The target is a DUF3558 family protein from Actinomycetes.

Target sequence: MIAAVVVLSGCGTGDGEETTSTTAEATTSAAEQPGNPWDLPLEQRPALFDPCAEVPIEVIEQGLGSPVSPVAAYENHLPKDLMSCGWRSENAELTILTTWKSREDYQADRSFDVSSTHEELNGRVGMRLLDAIGNPDETCLQLFFTERGTAWIQFHITDLYLEFEGQRRSNACEVMEQVSQPIMEHLPKGDFQ

Starting minibinder sequence: MKIKTFKELVEELKAAVLENAENPDTPVSKYVDQVLDFVDDGGDSQEYVALMLARKLDYFIDDLKAEGKKTKEQIENMEEFFEDLLYLLPRLRR

Predicted structure:
């Protein structure tokens, strides 16, 4: 009864023409079912998730178990191309980066060894990557293919002997579940690709 | 205008590290050689490699500052590599 009738027959009946028009805009239908952004051309996709703006530093401190400072050298703010943010504690760094690179792009990237194409981290399935160029034990990456881009969490132990929280670790992935746990709720949703 | 490739940037970084290091066996020097081998073997320069280089360089510069033997200009010249590495990240895919 509503709007439909009013809109068409009633430009005179009560809503105000063409413009706001309430209707031909089709805004209502667009609002109901946001599509899969990965199906859009790159230039039509939403802006990438911004970890510097959306992940509070206190969350990073909770994960690393110690005070952190932002690392300006790791920041990038290109909403259509690449967003990144990094934080440093005494013995470790954590970087969150987003791009629109696909699962296939990362599987083909020879700078990584794919440890698992489907790895569960804090109840969320993603891709696990290790360094294929330098020391695979120093850093651990988990990728999630989200509605706001591929987000990776990189945990890197900076101590020469892989000491973290007073313990010598065999590799950085050993503590990835713990360090990423408080971050998970701040990441965008979705499991695409 | 001069356009620098990723390989050229890494070669310049290697030269700068060797010029400023008291010992050629530094973590950044070793990682730079691994990156050059990777690129020479046909590896693509990607955001991950550039970020790892920036990380290794950041700690090397901290060590240079702690040694107290470099001038402000020498440190600033090394720090310019950060901008080059991070500025090239998005463009390495385009």
């Amino acid at each position: 009864m509503i709007a439909a009738v009013v809109v068409l027959s009633g430009c005179g009946t009560g809503d105000g023409e063409e413009t706001t028009s309430t209707t031909a805009e089709a805004t209502t239908s667009a609002a109901e079912q946001p599509g899969n952004p990965w199906d859009l051309p790159l230039e039509q996709r939403p802006a990438l998730f911004d970890p510097c703006a959306e992940v509070p530093i206190e969350v990073i401190e909770q994960g690393l178990g110690s005070p952190v400072s932002p690392v300006a050298a790791y920041e990038n703010h290109l909403p259509k191309d690449l967003m990144s943010c990094g934080w440093r504690s005494e013995n470790a760094e954590l970087t969150i980066l987003t791009t629109w690179k696909s699962r296939e792009d990362y599987q083909a990237d020879r700078s990584f060894d794919v440890s698992s194409t489907h790895e569960e981290l804090n109840g969320r399935v993603g891709m696990r990557l290790l360094d294929a160029i330098g020391n695979p034990d120093e850093t651990c990456l988990q990728l999630f293919f989200t509605e706001r881009g591929t987000a990776w969490i990189q945990f890197h132990i900076t101590d020469l002997y892989l000491e973290f929280e007073g313990q010598r670790r065999s590799n950085a992935c050993e503590v990835m579940e713990q360090v990423s746990q408080p971050i998970m709720e701040h990441l965008p949703k979705g499991d695409f690709q | 205008m001069k356009i620098k490739t990723f390989k050229e940037l890494v070669e310049e970084l290697k030269a700068a590290v060797l010029e400023n290091a008291e010992n050629p066996d530094t973590p950044v020097s070793k990682y730079v050689d691994q990156v050059l081998d990777f690129v020479d073997d046909g590896g693509d320069s990607q955001e991950y490699v550039a970020l790892m280089l920036a990380r290794k360089l950041d700690y090397f510069i901290d060590d240079l500052k702690a040694e107290g033997k470099k001038t402000k200009e020498q440190i600033e010249n090394m720090e310019e590599f950060f901008e080059d590495l991070l500025y090239l990240l998005p463009r390495l895919r385009r």

All structures and binding effects described here are computed, so however plausible they seem, they are predictions and not measurements.

## Positions 42 and 86

What does G42E+L86I do to the starting binder, the initial reference?

Predicted binding is reduced. In a binder loop, G42 makes a backbone hydrogen bond to target R110, whereas E42 finds no lasting partner, perhaps because the loop needs glycine's flexibility. On helix 4, the replacement at 86 trades target A73 for N76.

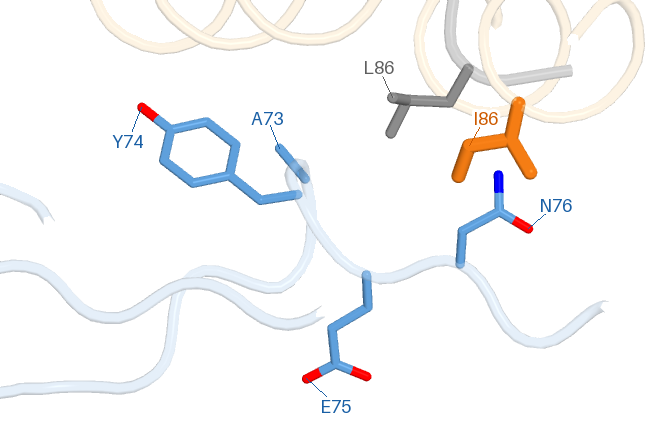
L86I near target A73, Y74 and N76, with the old side chain gray, the new one orange and target residues blue. Here and below, any dashes link polar atoms that lie close in one sampled model; the text counts only contacts that most of the models share.

## Positions 52 and 59

How does M52D+Y59I fare on helix 3?

It is predicted to destabilize the complex greatly. Y59 lies against target R88, E93 and T158 and hydrogen-bonds to the first two, all of which isoleucine gives up. D52 puts a negative charge near target D131, which methionine only grazes. Either change could contribute.

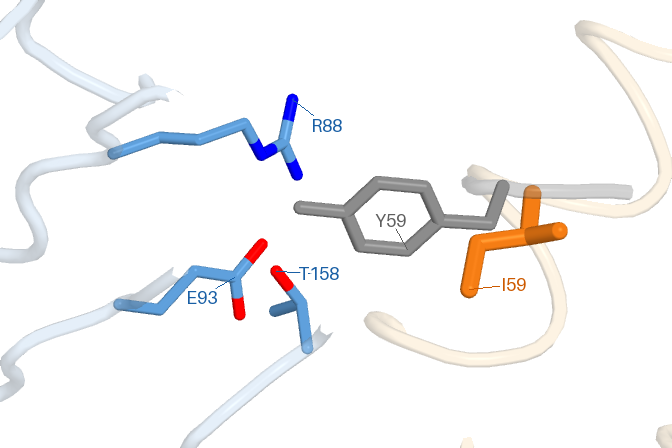
Y59I with target R88, E93 and T158.

## Positions 35 and 49

What happens with V35H+V49N?

Predicted binding is sharply reduced, and the variant cannot be placed on the target with confidence. In the reference, V49 on helix 3 rests against target I133, and V35 on helix 2 brushes it. More polar side chains may suit this hydrophobic spot poorly, though the new contacts are unknown.

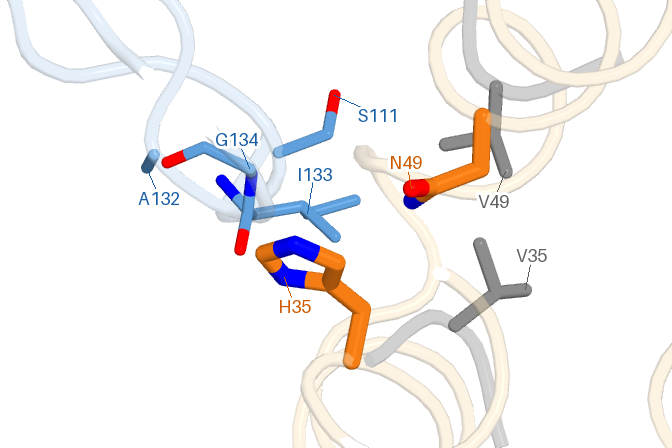
V35H+V49N laid onto the reference pose, near target S111, I133 and G134.

## Positions 48 and 90

What is the effect of Y48L+P90N?

The variant is predicted to bind much worse. Y48 on helix 3 sits against target F112, D131 and L141 and hydrogen-bonds to D131. Leucine loses both that bond and L141, suggesting it is too small for the site. N90 on helix 4 keeps proline's contact with target L78.

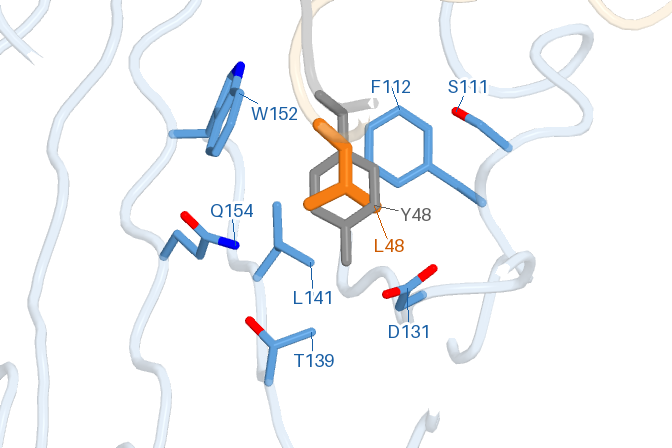
Y48L among target F112, D131 and L141.

## Positions 48 and 58

And how does Y48L+D58A compare with the reference?

Predicted binding is reduced, though less severely. L48 again falls short of target L141, and A58 on helix 3 gives up aspartate's salt bridge to target R88. The shared leucine is a reasonable suspect, but it is never tested alone.

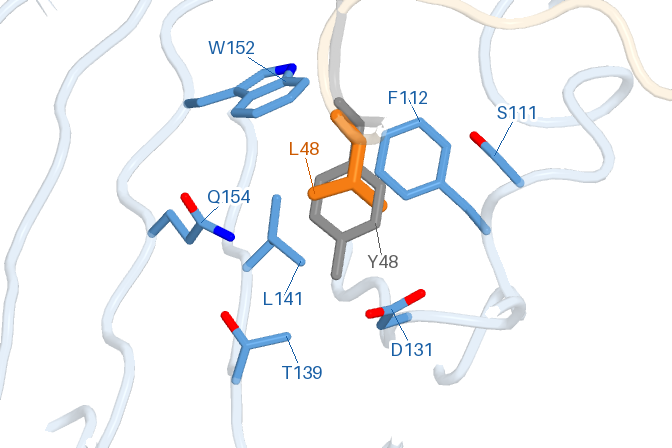
Y48L beside target F112, D131, L141 and W152.

## Rings at 52 and 59

What comes of M52F+Y59H?

This pair is predicted to be very damaging. F52 gains contact with target H156. H59 keeps tyrosine's hydrogen bond to target E93 and its contact with T158, but no longer reaches R88. The smaller ring may cover this patch less well, although F52 could share the blame.

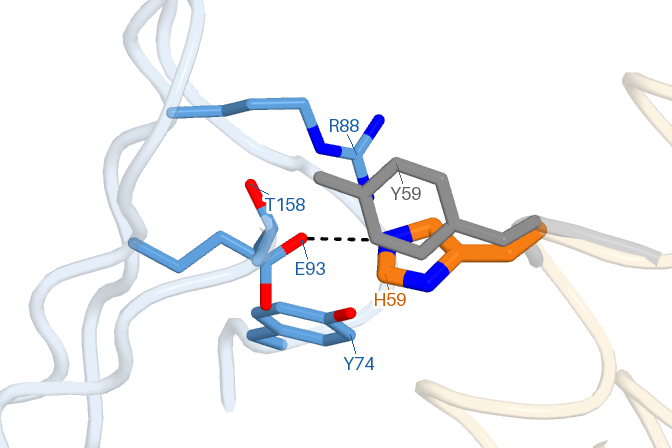
Y59H with target R88, E93 and T158.

## Positions 46 and 58

Does Q46K+D58E change anything?

Predicted binding is essentially unchanged, and the reference stays. K46 loses the loop glutamine's hydrogen bond to target K101 and its contact with D109, while binder S45 picks up D109. E58 keeps the salt bridge to target R88 and adds a hydrogen bond to Y74, but nears the negative E93. Gains and losses may cancel.

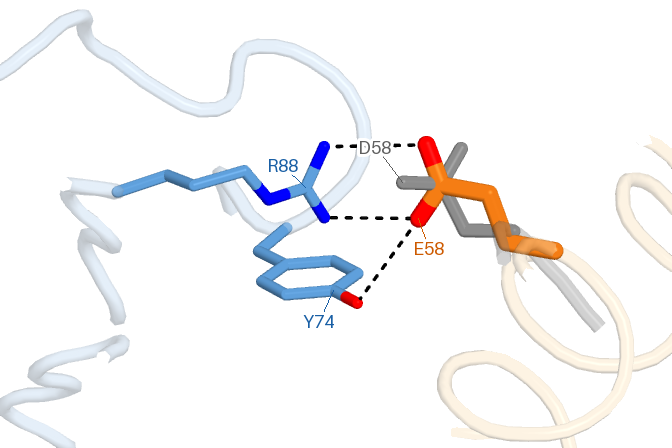
D58E with target Y74 and R88.

## Another pairing at 48 and 58

Where does Y48F+D58N lead?

Predicted binding is improved, and this variant becomes the reference. F48 retains target F112, D131 and L141 without tyrosine's hydrogen bond, so the ring appears to matter more than the hydroxyl, which can be costly to bury. N58 gives up the salt bridge and only brushes target V71, Y74 and R88. Neither replacement can be credited alone.

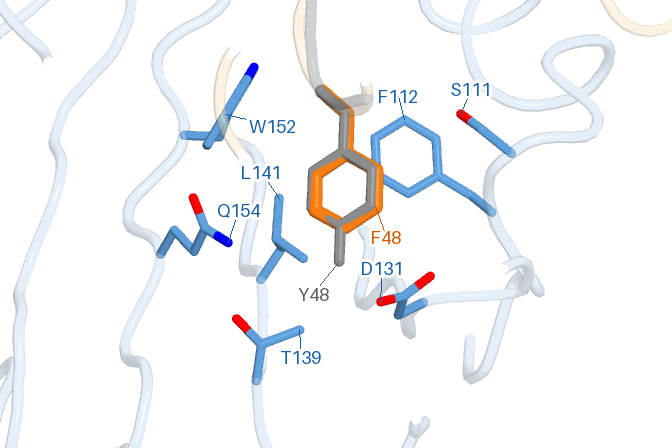
Y48F among target F112, D131 and L141.

## Positions 89 and 93

What does L89K+R93F do near the binder's C-terminus?

It is predicted to be tolerated, without displacing the reference. Position 89 on helix 4 is marginal to the interface as either residue. F93 loses the loop arginine's salt bridge to target D81 and its hydrogen bonds to the backbone of K80 and D81, which therefore seem dispensable.

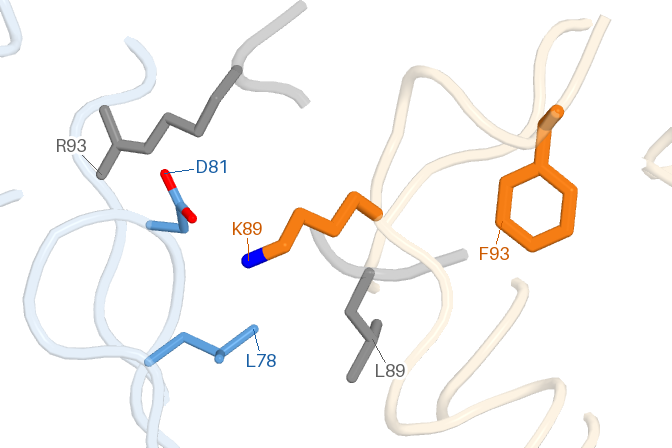
L89K+R93F near target L78 and D81, with the old binder laid onto the new pose.

## Positions 55 and 93

How does the complex respond to R55A+R93Y?

Predicted binding is about the same, so neither replacement is kept. Alanine on helix 3 surrenders R55's salt bridge to target E93, its hydrogen bonds to T95 and Q154, and most contact with Y74 and H156. Binder Y93 leaves target D81 to settle against L82, T99 and K101. This may compensate, along with new contacts such as binder A54 with target Y74.

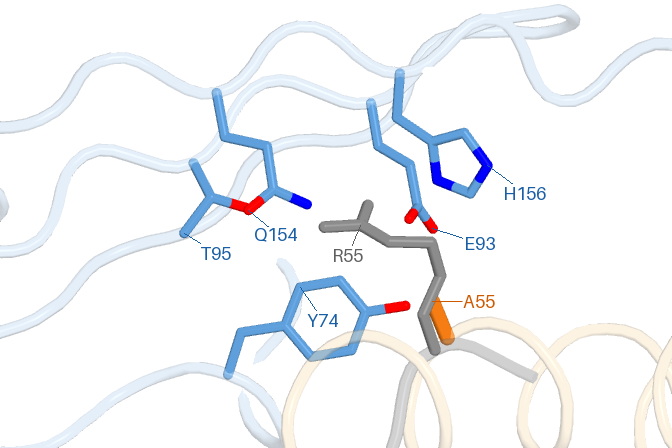
R55A with target Y74, E93, T95, Q154 and H156.

## Positions 52 and 90

What follows from M52E+P90L?

The pair is predicted to stabilize the complex, and both replacements enter the reference. E52 hydrogen-bonds to target Q154, which methionine only skims, and this may outweigh the like charge of nearby D131. L90 leaves target L78 and lightly touches N76 and L82, while binder N58 gains target A73. Which replacement drives the gain is unresolved.

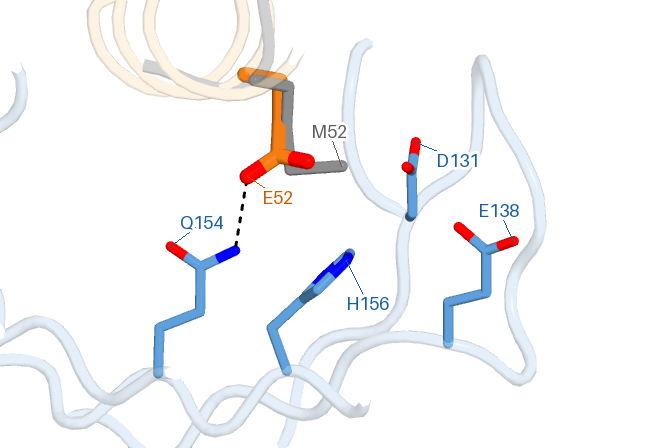
M52E with target D131, Q154 and H156.

## Positions 41 and 62

How does D41Y+D62K turn out?

Predicted binding is greatly reduced. Y41 on helix 2 preserves the backbone hydrogen bond to target R110. On helix 3, K62 loses aspartate's salt bridge to target R88 and finds no other partner. Both replacements remove an acid near a target arginine, which plausibly weakens the electrostatic attraction.

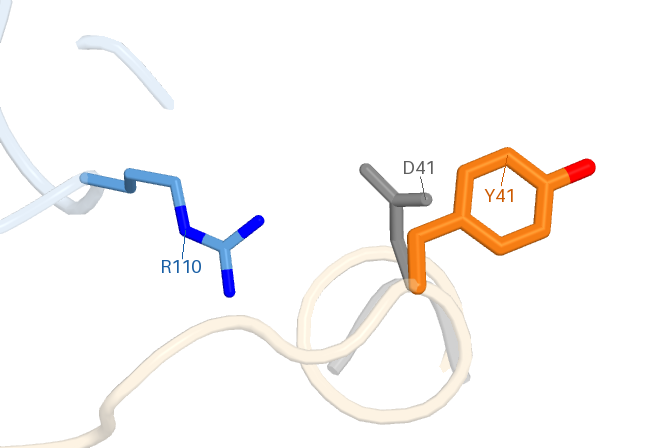
D41Y beside target R110.

## Positions 43 and 93

What about G43S+R93D, both in binder loops?

The variant is predicted to bind worse. S43 loses glycine's slight contact with target R110, and D93 loses arginine's contacts with target D81 and L82. Since earlier variants tolerate losing this arginine, the cost may come from an acid disfavored by target D81 or from altering the glycine loop.

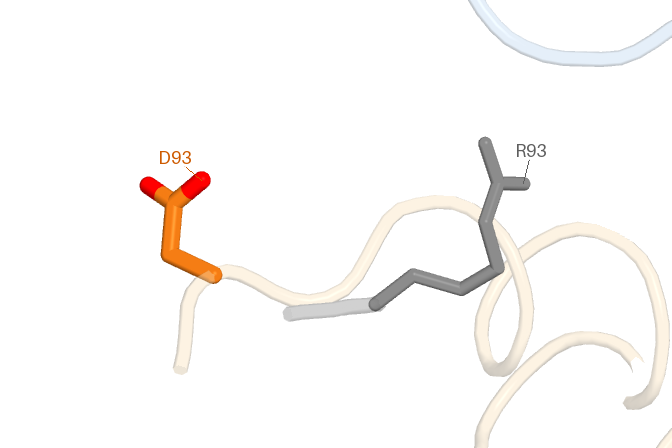
R93D, with the old binder laid onto the new pose and no target residue close enough to draw.

## Positions 38 and 58

What results from F38Y+N58Y?

It is predicted to destabilize the complex, and the binder shifts on the target. F38 on helix 2 nestles against target R110, S111 and I133, whereas Y38 only grazes I133, and binder Y31 also loses that loop. Y58 exchanges target A73 for R88. Either the added hydroxyl at 38 or the bulk at 58 might force the move.

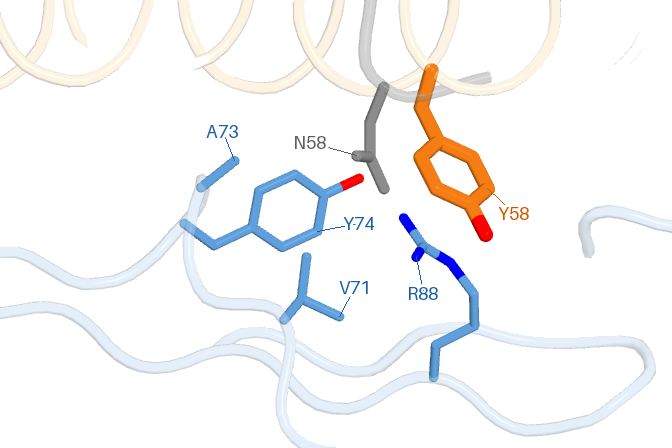
N58Y with target V71, A73, Y74 and R88.

## Back to 48 and 58

What if F48Y+N58D restores the starting residues here?

Predicted binding is reduced. Y48 keeps phenylalanine's contacts and regains the hydrogen bond to target D131, while D58 regains the salt bridge to target R88. These bonds do not explain the decline, though they may fail to repay the cost of shedding water. Phenylalanine with asparagine is thus favored in two backgrounds.

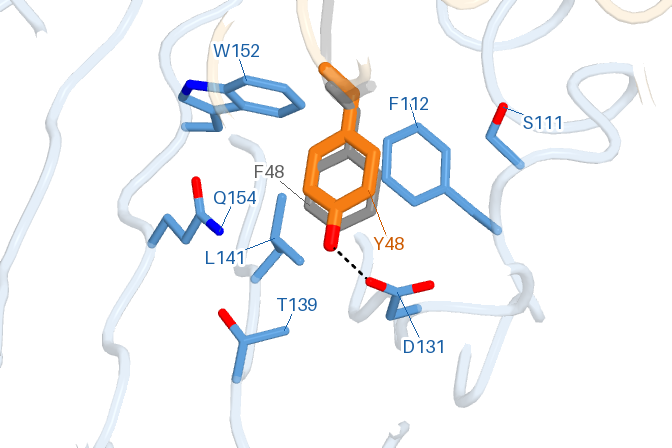
F48Y among target F112, D131, L141 and W152.

## Positions 55 and 59

What does R55Y+Y59M bring?

The combination is predicted to be highly damaging. Y55 lies against target E93, H156 and T158 and forms a backbone hydrogen bond with Y74, but lacks arginine's salt bridge to E93. M59 has no stable contact, losing tyrosine's hydrogen bond to that same glutamate. Because a variant carrying A55 is tolerated, losing Y59 seems the likelier cause, though bulk at 55 may also hurt.

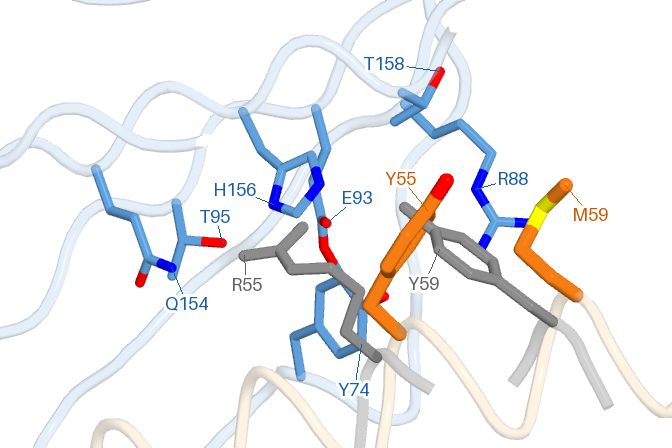
R55Y+Y59M with target Y74, E93, H156 and T158.

## Positions 49 and 93

How does V49Y+R93L fare?

The variant is predicted to bind far worse. Y49 presses against target S111 and I133, which valine only brushes in this reference, and hydrogen-bonds to S111. However, binder F38 loses target S111 and binder D41 loses its bond to target R110, suggesting that the large ring crowds helix 2. L93 keeps target L82 but drops the D81 salt bridge.

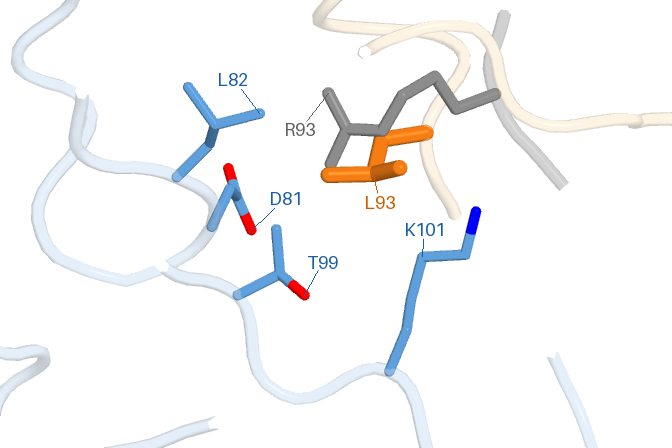
R93L with target D81, L82, T99 and K101.

## What the predictions favor

Which design comes out best, and what does this target want?

The best carries Y48F+M52E+D58N+P90L and is predicted to bind far better than the start, with a confidently modelled interface.

Final sequence: MKIKTFKELVEELKAAVLENAENPDTPVSKYVDQVLDFVDDGGDSQEFVALELARKLNYFIDDLKAEGKKTKEQIENMEEFFEDLLYLLLRLRR

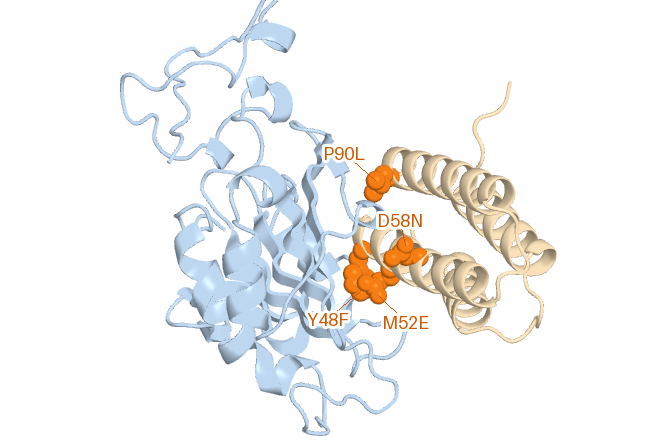
The final complex, with the target pale blue, the binder pale orange and side chains that differ from the start as orange spheres.

Helix 3 carries most of the modelled interface. The predictions favor phenylalanine at 48 against target F112, L141 and W152, together with neutral asparagine at 58. They also favor glutamate at 52, reaching target Q154, paired with leucine at 90. Tyrosine at 59 and aspartate at 62 appear worth keeping for target E93 and R88 respectively. Binder E47 pairs with target K101 and L51 rests on Y74 and W152, though neither is varied.

On the other flank, binder Y31, Q34 and F38 cover the target's I133 loop, and the predictions favor keeping F38, small hydrophobic valines at 35 and 49, D41, and glycines at 42 and 43. Positions 46, 55, 89 and 93 appear more forgiving.

The predictions argue against leucine at 48, replacing Y59, a polar or bulky residue at 49, lysine at 62 and aspartate at 93. Every replacement is tested in a pair, so these single-position preferences remain inferences.